Scientist: The target is the ATP-dependent Clp protease adaptor ClpS from Bacteroidia: MVSFSKRSEEHNREGNGNEVRTLTLHNDDINSFDHVIDVLCEVCQHDAIQAEQCAFLTHYTGSCQIKLGNMDDLILLKEQLSEQRLLVTID

The starting nanobody, numbered sequentially along its chain, is: EVQLVESGGGLVQPGGSLTLSCAASGFTVSSSYMAWYRQAPGKKRELVAYIFKTGYAYYMDSVKGRFTISRDNAKNSVYLQMNSLRAEDTAVYYCAKIDSSGPMGKPEYFDYWGQGTLVTVSS

Colleague: Every structure and binding outcome here comes from prediction rather than measurement.

Scientist: What does Y33V/P103V do to the binder?

Colleague: It is predicted to be neutral. In CDR1, Val33 still touches target Glu52 but cannot make tyrosine's hydrogen bond to it. In CDR3, Val103 reaches target Ile30 as well as Asp29, so gains may offset losses. Edits carry forward only when they improve the prediction, so the starting design remains the parent.

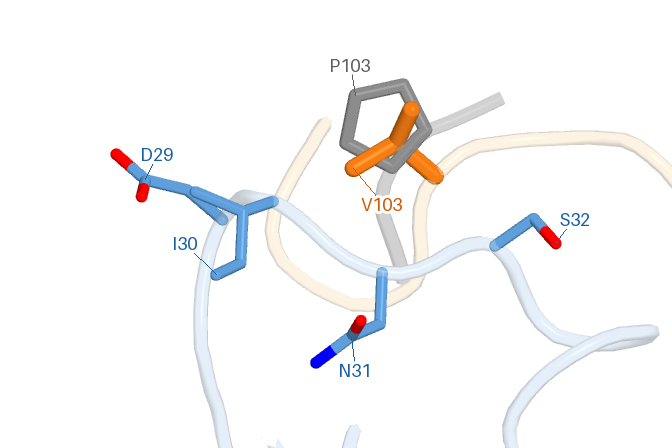
P103V beside target Asp29 and Ile30, with the old side chain gray, the new one orange and target residues blue. Here and below, any dashes link polar atoms that lie close in one sampled model; the text follows the consensus of the predictions, so the two can differ.

Scientist: And T54L/S100Y?

Colleague: The predicted effect is negative. In the parent, CDR2's Thr54 touches target Ile49 and hydrogen-bonds to Glu52, while CDR3's Ser100 bonds to target Asp34 and the backbone of Phe33 and Asp34. The variant cannot be placed reliably. Tyrosine may crowd that close backbone pairing, though either edit could be responsible.

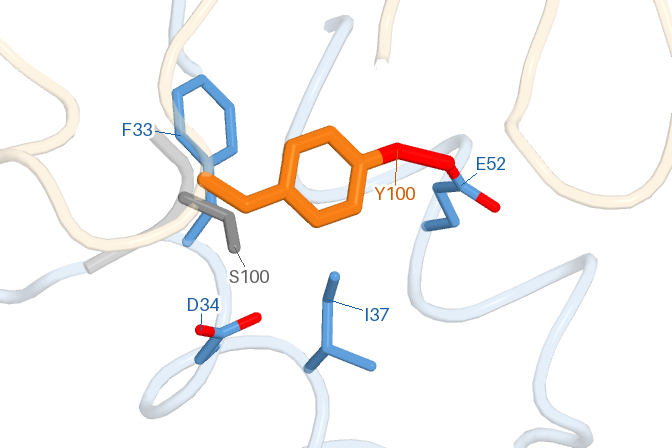
S100Y near target Phe33, Asp34 and Ile37.

Scientist: What about F52W/E108Q?

Colleague: It comes out level in the prediction. CDR2's Trp52 lies against target Glu52, Gln53 and Phe56, just as phenylalanine does. In CDR3, Glu108 has no steady partner and Gln108 only grazes target Phe33, so little changes.

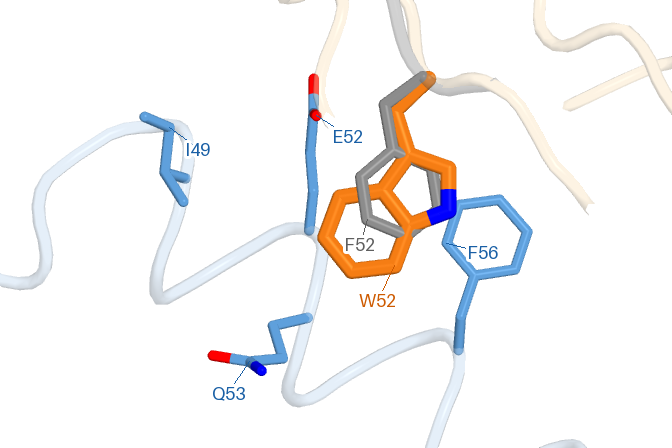
F52W with target Glu52, Gln53 and Phe56.

Scientist: How does F52M/S101Y fare?

Colleague: It is predicted to bind about equally well. Met52 loses target Phe56, but binder Ile98 picks up that ring and target Phe33, perhaps compensating. CDR3 position 101 only brushes target Ser32 and Asp34 with either side chain.

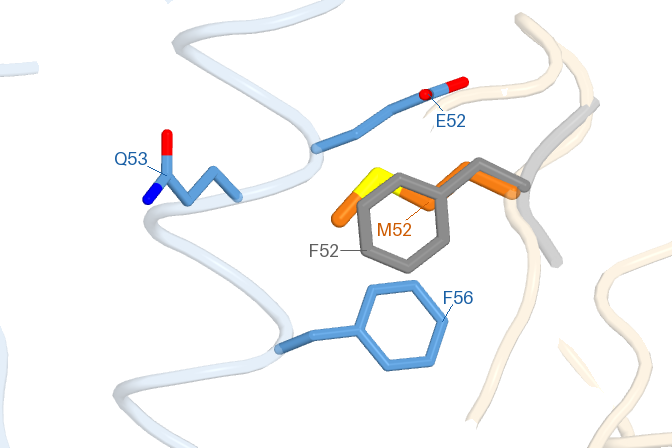
F52M beside target Glu52, Gln53 and Phe56.

Scientist: What happens with M104E/K106S?

Colleague: That CDR3 pair is expected to hurt. Met104 nestles among target Asn27, Phe33, Val36, Ala55, Thr58 and His59, and Lys106 rests against target Asp29. No dependable pose emerges for the variant. Burying a carboxylate in that partly hydrophobic pocket is probably costly, although losing the lysine may also matter.

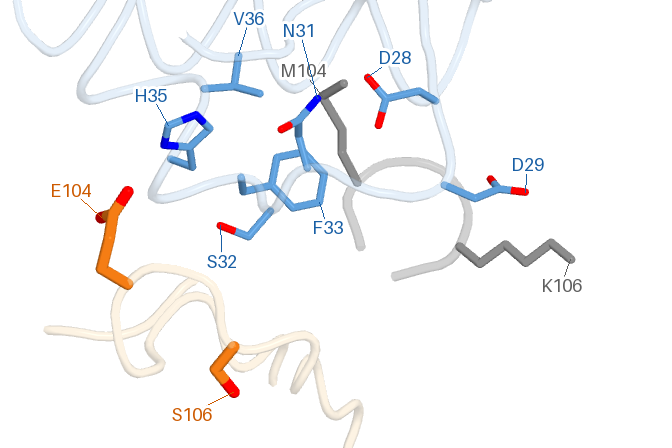
M104E/K106S laid onto the parent's pose, near target Asp29, Phe33 and Val36.

Scientist: And F52M/P103H?

Colleague: The predicted effect is neutral. Met52 again gives up target Phe56, while His103 keeps proline's contact with target Asp29 and adds a hydrogen bond to the Ile30 backbone. Both binder positions seem tolerant.

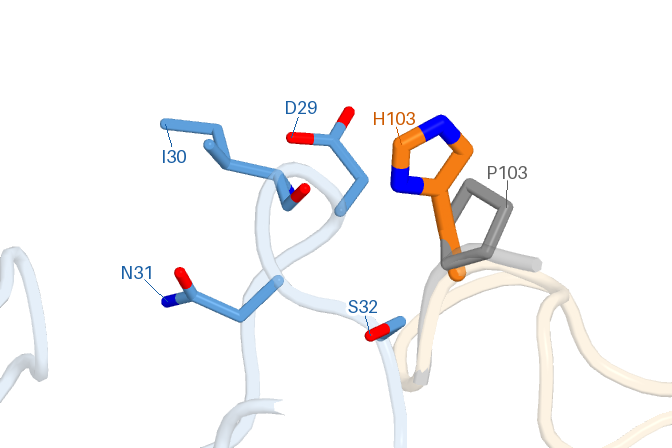
P103H beside target Asp29 and Ile30.

Scientist: What does Y50F/D111I give?

Colleague: It is predicted to bind better and becomes the parent. CDR2's Phe50 keeps tyrosine's contacts with target Phe56 and Tyr60, and CDR3 position 111 has no steady partner before or after. Elsewhere, binder Tyr37 settles against target Tyr60 and binder Gly102 gains a backbone bond to target Phe33, while binder Lys53 loses its salt bridge to target Asp34. The edited residues' own contacts do not explain the gain.

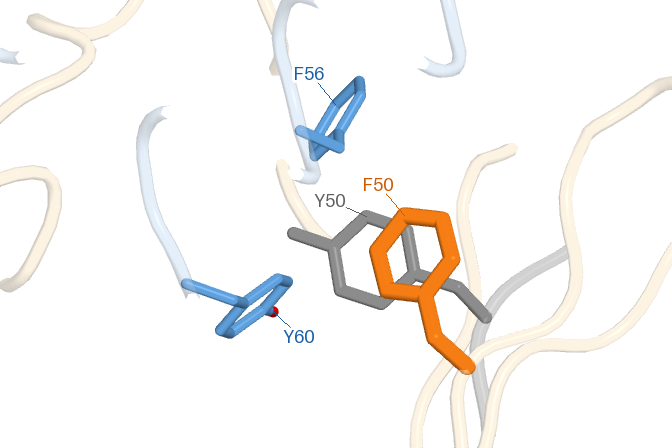
Y50F with target Phe56 and Tyr60.

Scientist: From that parent, what about F50N/T54A?

Colleague: It comes out ahead in the prediction, and both edits carry forward. Asn50 gives up target Phe56 but hydrogen-bonds to Tyr60, which binder framework residue Tyr37 releases. Ala54 touches target Ile49 as threonine does, suggesting that a methyl group suffices there. Neither edit can be credited alone.

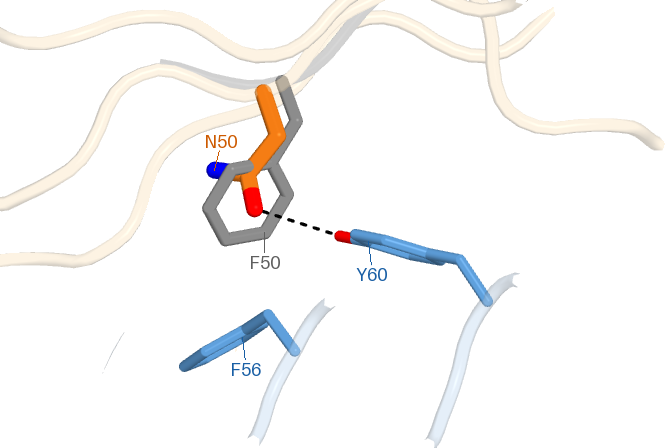
F50N beside target Phe56 and Tyr60.

Scientist: How about Y33R/P107T?

Colleague: It is predicted to be strongly deleterious. The parent's Tyr33 hydrogen-bonds to target Glu52 and leans on Phe56, while CDR3's Pro107 sits against target Phe33 and His59. The variant's placement is uncertain, but losing an aromatic face and a loop-stiffening proline plausibly outweighs any attraction between arginine and target Glu52.

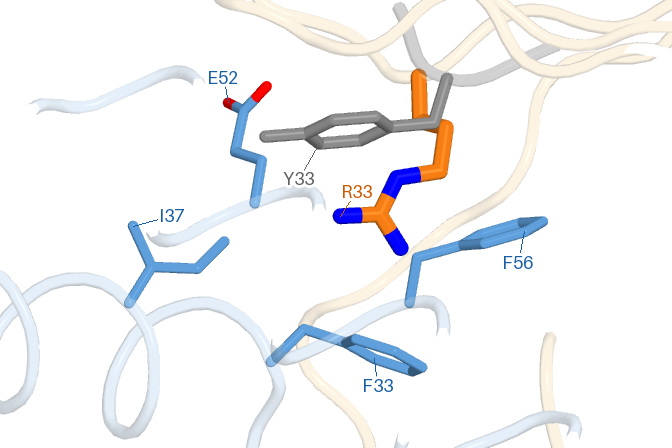
Y33R near target Ile37, Glu52 and Phe56.

Scientist: And M104H/P107T?

Colleague: This falls far behind in the prediction, with no trustworthy pose. A rigid, polar histidine may fit poorly where flexible methionine meets target Phe33, Val36 and Ala55. However, this design shares P107T with the previous one, so the lost proline could account for both results.

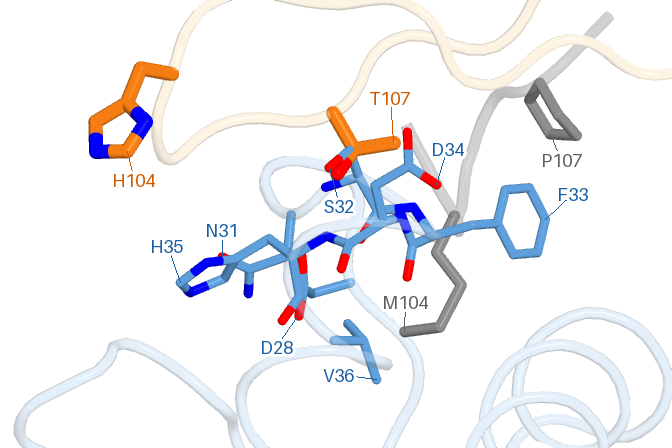
M104H/P107T laid onto the parent's pose, near target Asn31, Phe33 and Val36.

Scientist: What is the effect of F52Y/K53H?

Colleague: It is predicted to bind worse. Tyr52 retains target Glu52, Gln53 and Phe56, and His53, like lysine, only skims Glu52. Binder Ser101 loses a backbone hydrogen bond to target Asp34, but contacts at the edited sites offer no clear explanation.

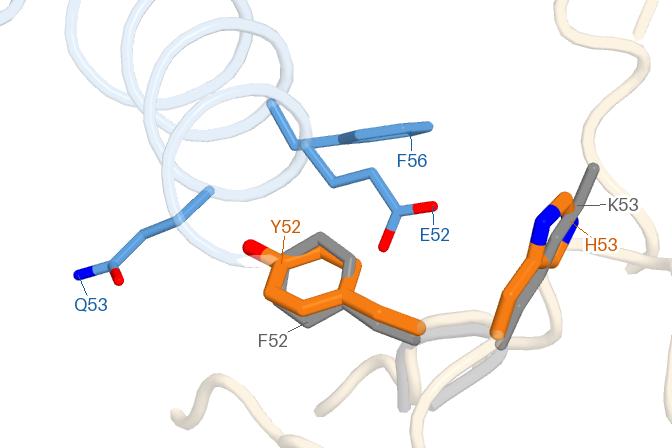
F52Y/K53H with target Glu52, Gln53 and Phe56.

Scientist: What about S100V/M104Q?

Colleague: The predicted effect is strongly negative. Val100 keeps the backbone bonds but trades serine's other hydrogen bond to target Asp34 for contact with Phe33, Asp34 and Phe56. Gln104 bonds to the backbone of target Ala55, yet loses methionine's close fit against Asn27, Val36 and Ala55. A polar bond may be a poor substitute for filling the pocket, and valine's bulk could contribute.

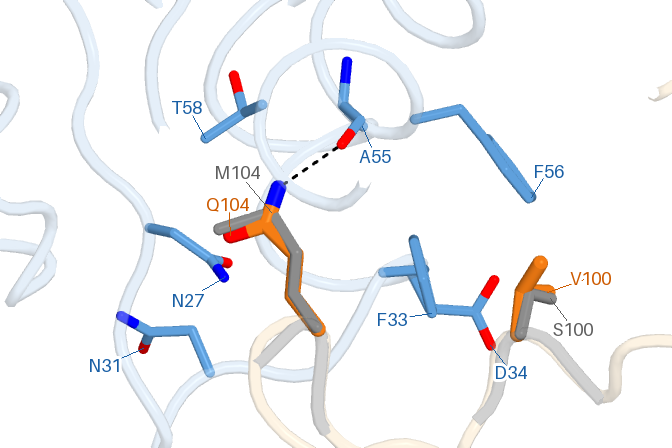
S100V/M104Q among target Asn27, Phe33, Asp34 and Ala55.

Scientist: And Y58W/P107D?

Colleague: It is expected to hurt badly. CDR2's Tyr58 lies against target Leu57 and Tyr60, whereas Trp58 hardly reaches Leu57. Asp107 hydrogen-bonds to target His59 but abandons Phe33. Both edits shed nonpolar contact, which likely explains the drop.

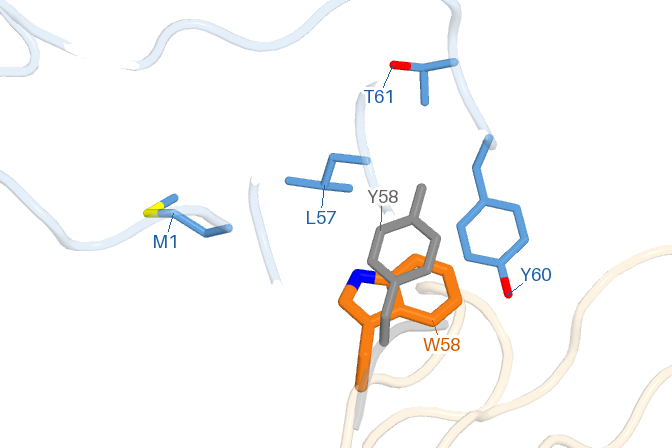
Y58W near target Leu57, Tyr60 and Thr61.

Scientist: How does N50Y/S100G do?

Colleague: The predicted effect is positive, making this the parent. Tyr50 exchanges asparagine's hydrogen bond to target Tyr60 for one to Glu52, and its ring meets both Phe56 and Tyr60. Binder Tyr37 regains its bond to target Tyr60. Gly100 loses serine's side-chain bond to target Asp34 but keeps the backbone pairing, which its small size may ease. Either edit could supply the gain.

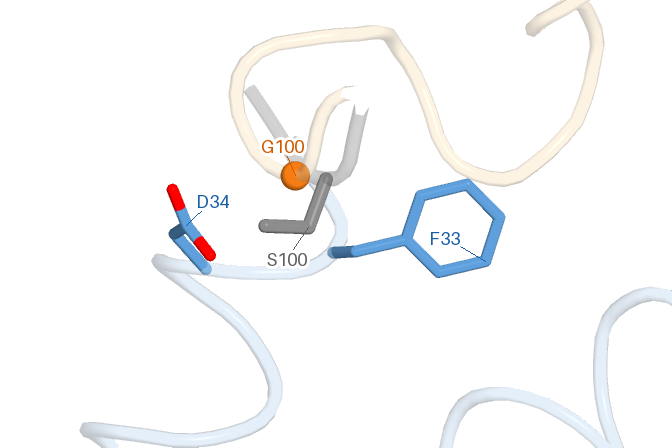
S100G beside target Phe33 and Asp34.

Scientist: What happens with G100S/K106R?

Colleague: It is predicted to bind far worse. Arg106 preserves lysine's salt bridge to target Asp29, and Ser100 restores a bond to target Asp34. Elsewhere, target Glu52 switches its hydrogen bond from binder Tyr50 to Tyr33, which loses target Ile37. These shifts do not readily explain so large a drop, and an added hydrogen bond evidently guarantees nothing.

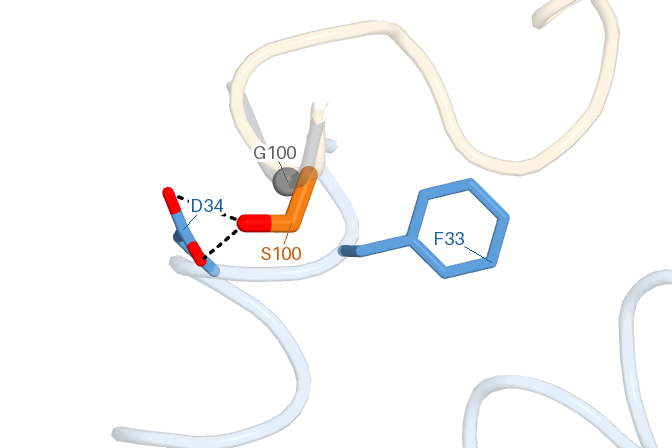
G100S beside target Phe33 and Asp34.

Scientist: And Y58I/M104R?

Colleague: It comes out far behind in the prediction, and no reliable complex emerges. The parent's Tyr58 spans target Leu57, Tyr60 and Thr61, which isoleucine may be too short to cover. Arginine would also bring bulk and charge into methionine's pocket.

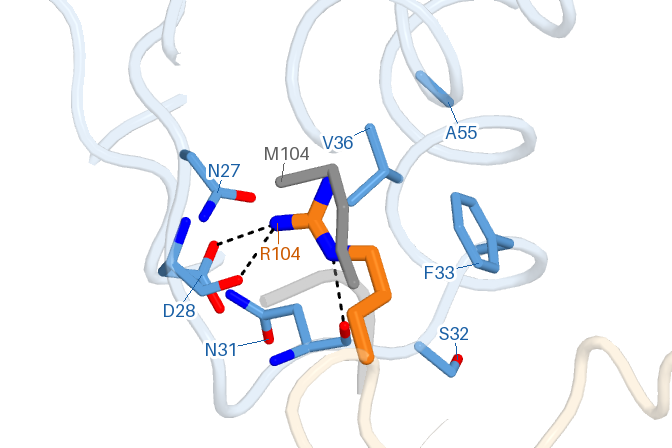
M104R near target Asn27, Phe33, Val36 and Ala55.

Scientist: Which design ranks best overall?

Colleague: The N50Y/S100G design, which is predicted to bind far better than the start. With position 50 back to tyrosine, its net edits are T54A/S100G/D111I: EVQLVESGGGLVQPGGSLTLSCAASGFTVSSSYMAWYRQAPGKKRELVAYIFKAGYAYYMDSVKGRFTISRDNAKNSVYLQMNSLRAEDTAVYYCAKIDGSGPMGKPEYFIYWGQGTLVTVSS

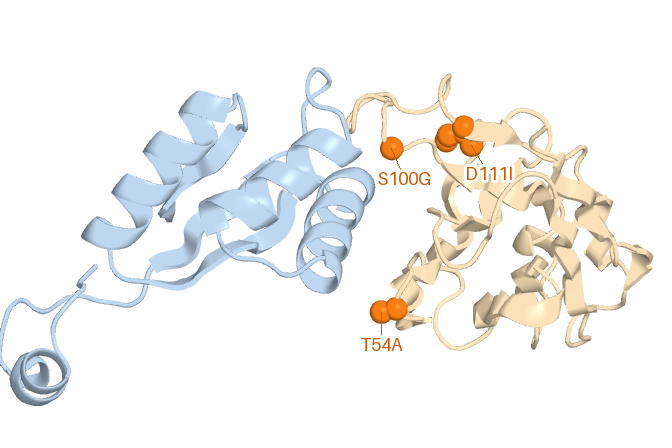
The final complex, with the target pale blue, the binder pale orange and side chains that differ from the start as orange spheres.

Scientist: What does this target want from a binder?

Colleague: The predictions favor a CDR3 whose backbone pairs with target Asp28, Asn31, Phe33 and Asp34, with flexible, nonpolar Met104 filling the adjacent pocket. The best design surrounds it with tiny Gly100, Lys106 opposite target Asp29, and Pro107 against target Phe33 and His59.

They also favor aromatic binder residues Tyr33, Tyr37, Tyr50 and Tyr58 along the target's helical surface around Glu52, Phe56 and Tyr60. Alanine suffices at binder position 54, while 52, 101 and 103 tolerate some variety.

Because edits come in pairs, individual preferences remain inferences. Still, the predictions argue against charged or polar residues at binder position 104, bulk at 100, and replacing Pro107 or Tyr58.